Engineer: The target is lipoprotein HlpB from Pasteurellaceae: MKNLLKMGAVALFALTLAACNNEDPKADYKKLVEWNQQQAEPQQKIVAELQQNIATAKANANAQAADEAIKTYEAGTDAIIQSLDKVEVKSKEIAPFKAKTKDVLLRSKAVTSAGAKSAIAQPSPEEMQKIQGEVADLQKAVKEFAELGAELDKKYGEQPAAAAK

The starting minibinder is: QDEELRKEMRKLMEQIFEFFEELLEEMEKSDGGLDAFFRFFFWFFKVFFQFFYDFLRSFLGLGEEERERFEKLAEKMEKLMREQ

Where do they meet?

Analyst: The binder's second helix lays aromatic side chains along the target's helices, from L32, F97 and F145 to G115. Its first helix follows the target from P125 to A146. Structures and binding effects alike are computed, not measured, and may be mistaken.

Engineer: Starting with that binder as the current lead, is Q15L/F38Y/F55T predicted to hurt binding?

Analyst: No, predicted binding is essentially unchanged. L15 gives up a hydrogen bond to target Q132, while Y38 still rests on target F145 and A146. T55 trades packing on target Q122, P123 and M128 for hydrogen bonds to the S118 and A119 backbone, which may compensate.

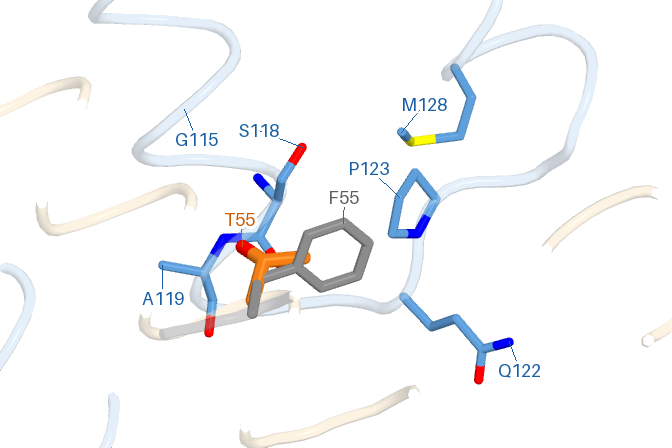
F55T near target S118, A119 and M128, with the old side chain gray, the new one orange and target residues blue. Each close-up shows one of several predicted models, with close polar atoms joined by dashes; the text follows the consensus of the predictions, so the two can differ.

Engineer: Is E8D/G32D/F37Y predicted to strengthen or weaken binding?

Analyst: It is predicted to weaken it. The shorter D8 no longer reaches target M128 or Q129, and D32 finds no steady partner. Y37 hydrogen-bonds to the target's L32 backbone but loses W35; its hydroxyl may suit this greasy pocket poorly.

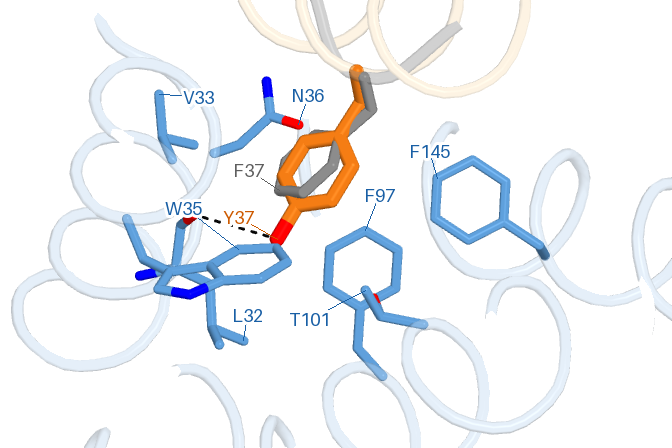
F37Y beside target L32, W35, F97 and F145.

Engineer: Is L12E/D31Y/F40K worth synthesizing, going by its predicted affinity?

Analyst: No, it is predicted to bind far worse, and the pose shifts. Binder L12 lay on target M128 and I131, and F40 on W35 and L105, surfaces that likely resist burying a charge. K40 instead forms a salt bridge with target D153, E12 moves to A136, and Y31 has no lasting contact.

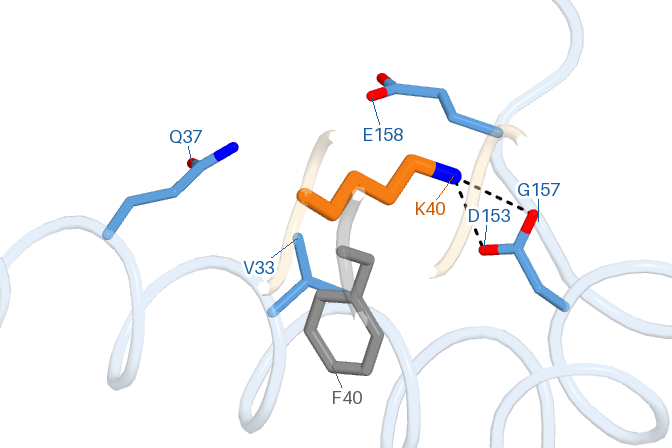
F40K near target V33 and D153, with the old binder laid onto the new pose.

Engineer: How would you characterise the predicted outcome of F41Y/F51L/F59L?

Analyst: Modelled binding is impaired. Y41 keeps its packing and hydrogen-bonds to the target's T101 backbone, L51 loses target L50, and L59 stays on target Q122. Burying a hydroxyl or shrinking position 51 could be the cost.

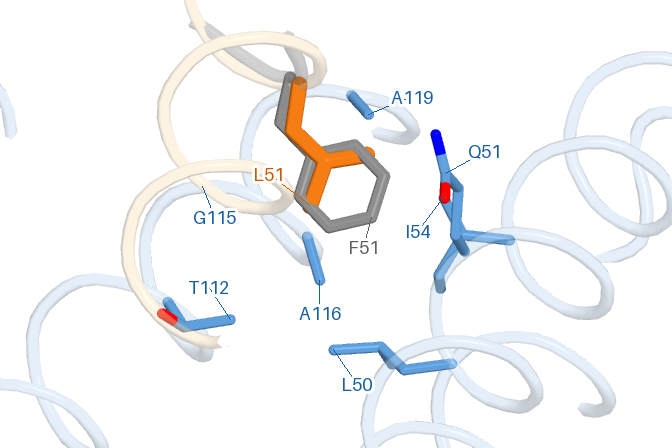
F51L among target L50, I54, G115 and A116.

Engineer: Is D31S/F37M/F48A expected to gain affinity?

Analyst: No, predicted affinity is unchanged. M37 loses target L32, V33 and W35 but still touches F97 and F145, so a flexible hydrophobe seems adequate. A48 retains only target T112, and S31 grazes D153.

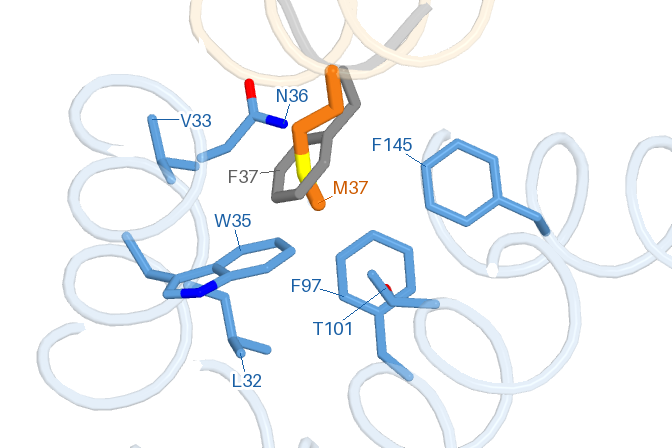
F37M with target L32, V33, F97 and F145.

Engineer: Could L12M/F52A/F55L give a tighter predicted hold?

Analyst: No, the modelled hold stays similar. M12 keeps only target M128, and L55 only P123. A52 leaves target A114, G115 and I131, while binder F48 picks up G115, so the ring at 52 looks dispensable.

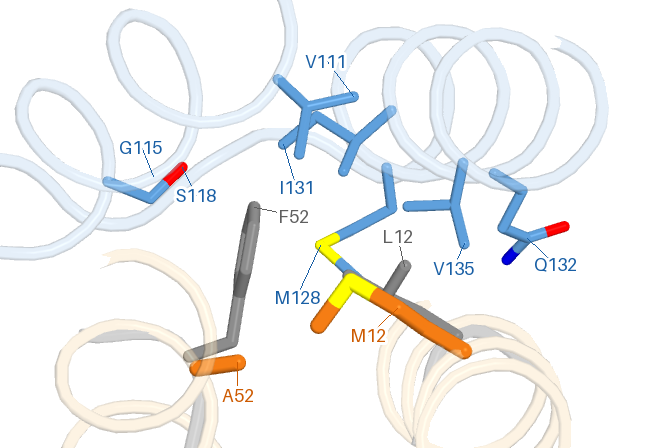
L12M and F52A near target G115, M128 and I131.

Engineer: Does E22Q/L34W/V47I hurt predicted binding?

Analyst: Yes, it does. Q22 preserves the hydrogen bond to target Q139, and I47 adds target Q51. W34 gains target A146 but loses its packing and backbone hydrogen bond with D153. Tryptophan may be too bulky against the target helix at G149 and A150.

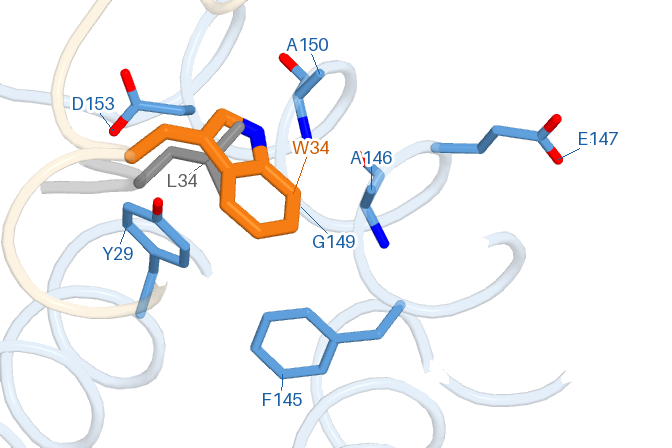
W34 from L34W against target F145, G149, A150 and D153.

Engineer: Is F51N/F52H/F59Y expected to strengthen or weaken binding?

Analyst: It is predicted to weaken it greatly. N51 abandons the target's L50, I54, G115 and A116 patch to hydrogen-bond with Q51, probably a poor trade for nonpolar burial. H52 keeps only target G115, and Y59 stays on Q122.

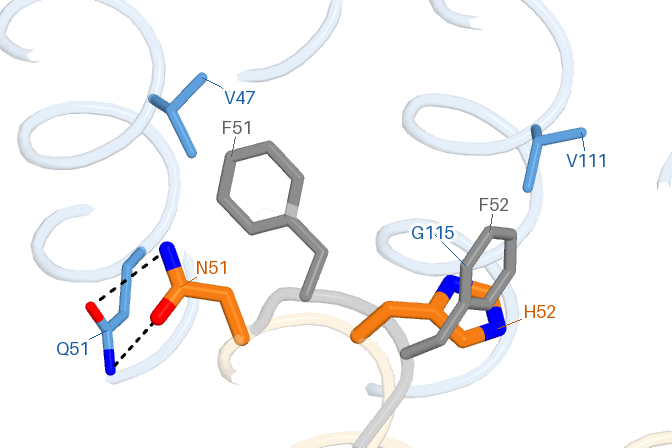
F51N and F52H near target Q51 and G115, with the old binder laid onto the new pose.

Engineer: Would F40L/F44K/F48R be worth making?

Analyst: No, it is expected to bind worse. L40 retains most of the ring's contacts, but K44 loses target Y73, T77 and L105, keeping only V47. R48 exchanges target V111 and L138 for a hydrogen bond to S108. Charges in this largely nonpolar stretch are the likelier problem.

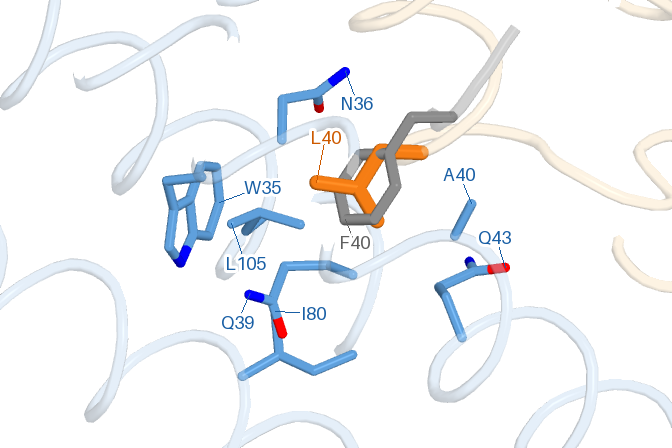
F40L beside target W35, N36, Q43 and L105.

Engineer: What outcome is predicted for E18A/E26Q/F37L?

Analyst: Computed binding is unchanged. Position 18 only brushes target Q139 either way, and Q26 still meets target A146. Like methionine, L37 holds target N36, F97 and F145 while releasing L32, V33 and W35, suggesting that aromaticity is optional here.

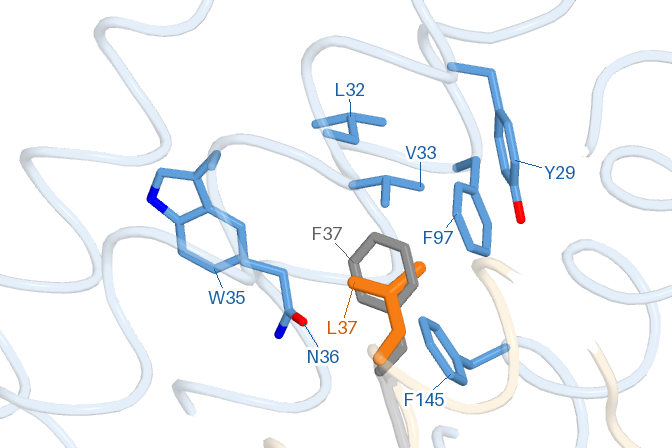
F37L near target N36, F97 and F145.

Engineer: Does Q15N/L34F/F51I raise predicted affinity?

Analyst: No, predicted affinity falls sharply. The shorter N15 loses its hydrogen bond to target Q132, and I51 loses target I54 and A116. F34 actually adds target F97 and A146, so contacts alone don't implicate it. Losing the broad ring at 51 is again a plausible cause.

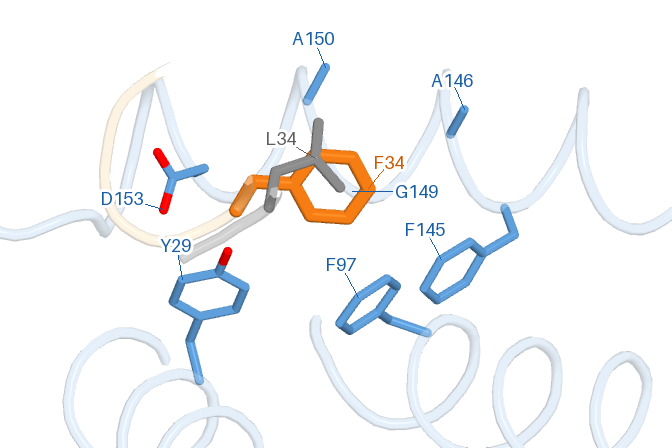
L34F against target F97, F145, A146 and D153.

Engineer: Might E22Q/F45S/F52I tighten the modelled hold?

Analyst: No, the computed hold is looser. Q22 now drops the hydrogen bond to target Q139 and lies on V142. S45 no longer covers target L138 and V142, and I52 keeps only G115. Since alanine was tolerated at 52, uncovering the patch under 45 seems more suspect.

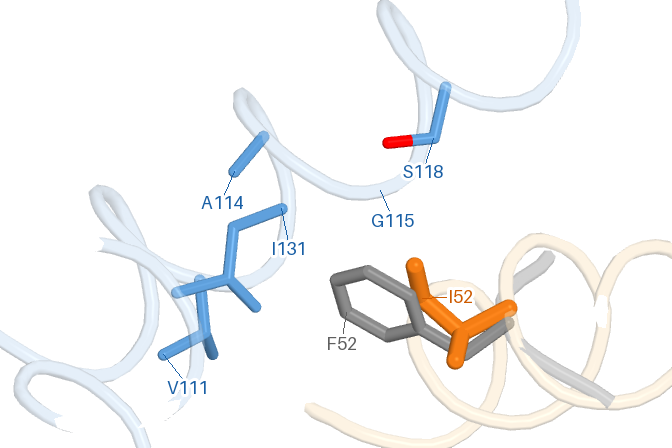
F52I near target A114, G115 and I131.

Engineer: Is L34N/W43Y/V47I expected to hurt binding?

Analyst: No, predicted binding is essentially the same. N34 loses target F145 and A150 but stays against G149 and D153. Y43 meets target Q43 and Q44 as tryptophan did. I47 extends from target V47 to L50 and Q51, perhaps offsetting the loss.

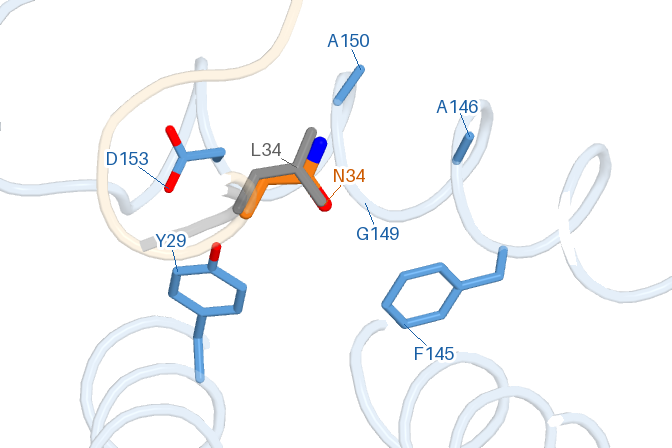
L34N beside target F145, G149 and D153.

Engineer: Is L12M/E18I/F37S predicted to strengthen or weaken binding?

Analyst: It is predicted to weaken it severely, with no reliable pose, so the new contacts are unknown. M12 was tolerated earlier, and binder E18 scarcely touched the target. That points tentatively to serine, too small and polar to fill the pocket at target F97 and F145.

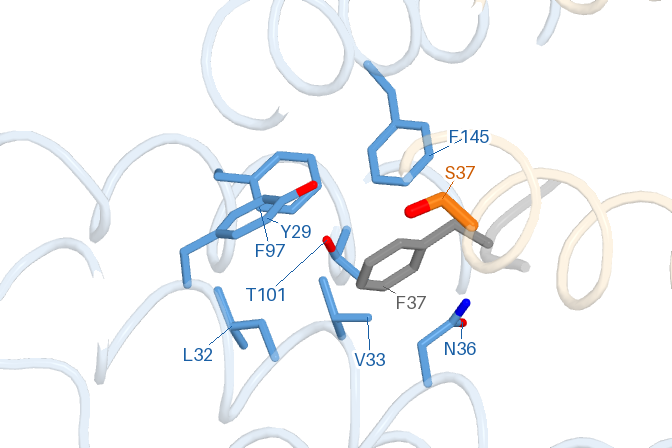
F37S with target L32, F97 and F145, in an uncertain pose.

Engineer: Does F37M/F48A/F55A merit synthesis?

Analyst: No, it is predicted to bind worse. M37 again holds target F97 and F145, and A48 loses L138. Both were tolerated alongside D31S. Now A55 also leaves target Q122, P123 and M128 for S118, and the binder's first helix shifts its contacts. Individually affordable losses may be adding up.

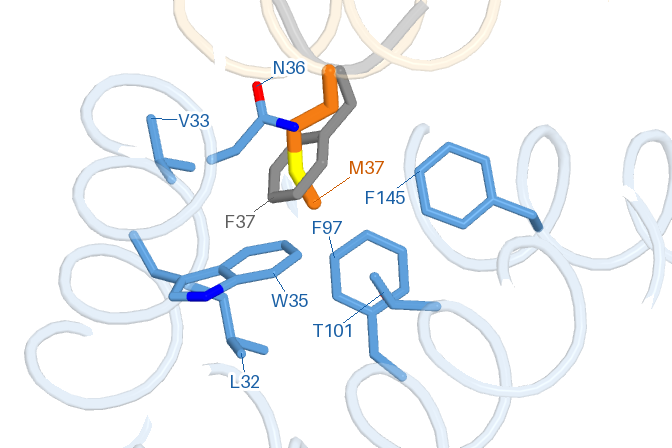
F37M near target N36, F97 and F145.

Engineer: How do the predictions characterise G32S/F40K/F44Q?

Analyst: Modelled binding is heavily impaired. S32 hydrogen-bonds to target D153, K40 to N36, and Q44 to Q43, Y73 and the S108 backbone. Yet both replaced rings had covered target L105, and polar bonds apparently cannot repay that lost packing.

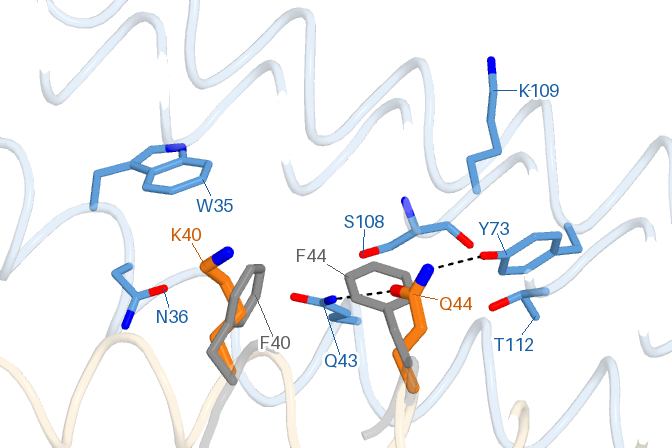
F44Q and F40K among target N36, Q43, Y73 and S108.

Engineer: Is V47L/F52S/S58Q a predicted gain in affinity?

Analyst: Yes, predicted affinity improves, and this becomes the current lead, replacing the starting design. Binder V47 touched only target V47, whereas L47 also reaches L50, Q51 and T112. S52 leaves the interface, and Q58 grazes target K58 and A119. Leucine plausibly fills space better than valine or isoleucine, though no round isolates it.

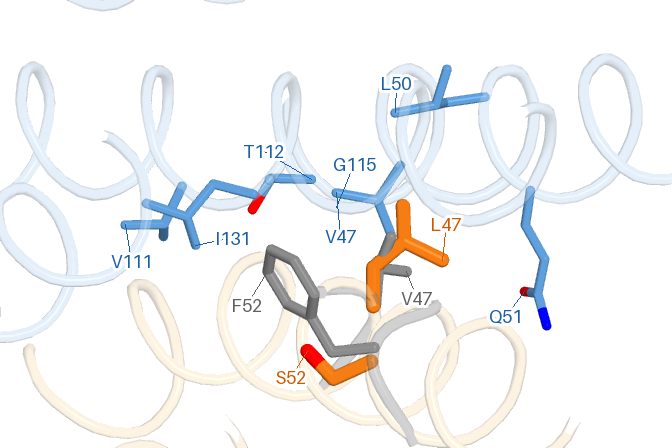
V47L and F52S near target V47, L50, Q51 and T112.

Engineer: On that lead, could Q1P/W43R/F59Y give a tighter predicted hold?

Analyst: Yes, the modelled hold is tighter, so these mutations carry forward too. R43 trades packing on target Q44 and V47 for a hydrogen bond to Q43. Y59 keeps target A121 and Q122, adds P123 and hydrogen-bonds to the Q122 backbone, while P1 just brushes Q122. Polar groups seem to suit these edges, but the credit can't be divided.

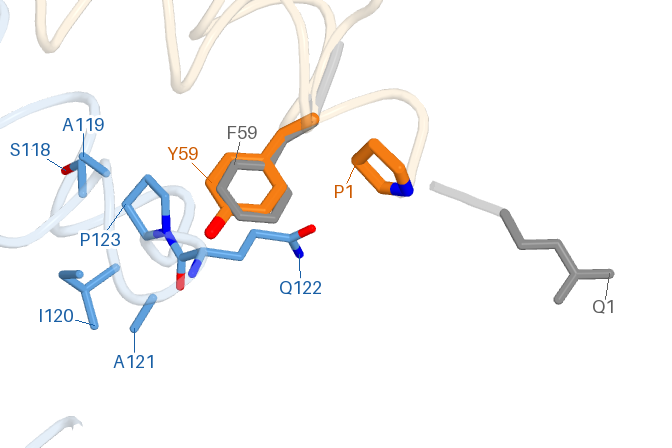
F59Y and Q1P at target A121, Q122 and P123.

Engineer: Which design comes out best overall?

Analyst: The one carrying Q1P/W43R/V47L/F52S/S58Q/F59Y, whose interface is confidently predicted: PDEELRKEMRKLMEQIFEFFEELLEEMEKSDGGLDAFFRFFFRFFKLFFQFSYDFLRQYLGLGEEERERFEKLAEKMEKLMREQ

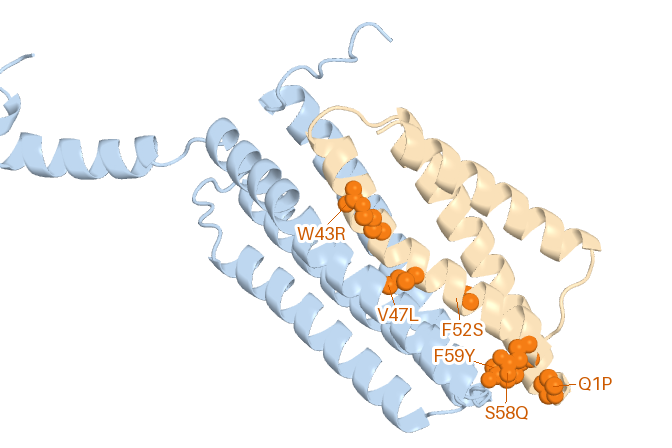
The final complex, with the target pale blue, the binder pale orange and side chains that differ from the start as orange spheres.

Engineer: So what does this target want from a binder?

Analyst: The predictions favor a continuous hydrophobic face on the binder's second helix. Keep F40 and F44 over target L105, F41 against V104 and F145, F45 on L138 and V142, and F51 on L50 and I54. Position 37 needs a sizeable hydrophobe at target F97 and F145, whether phenylalanine, leucine or methionine. Leucine is favored at 47, and a nonpolar residue at 12 against target M128.

At the edges, the predictions favor hydrogen bonding from R43 and Y59, and position 52 can be small. Avoid charged or polar replacements for the core rings, large aromatics at 34, and stripping 37, 48 and 55 together. Because every round combines mutations, each of these preferences remains an inference.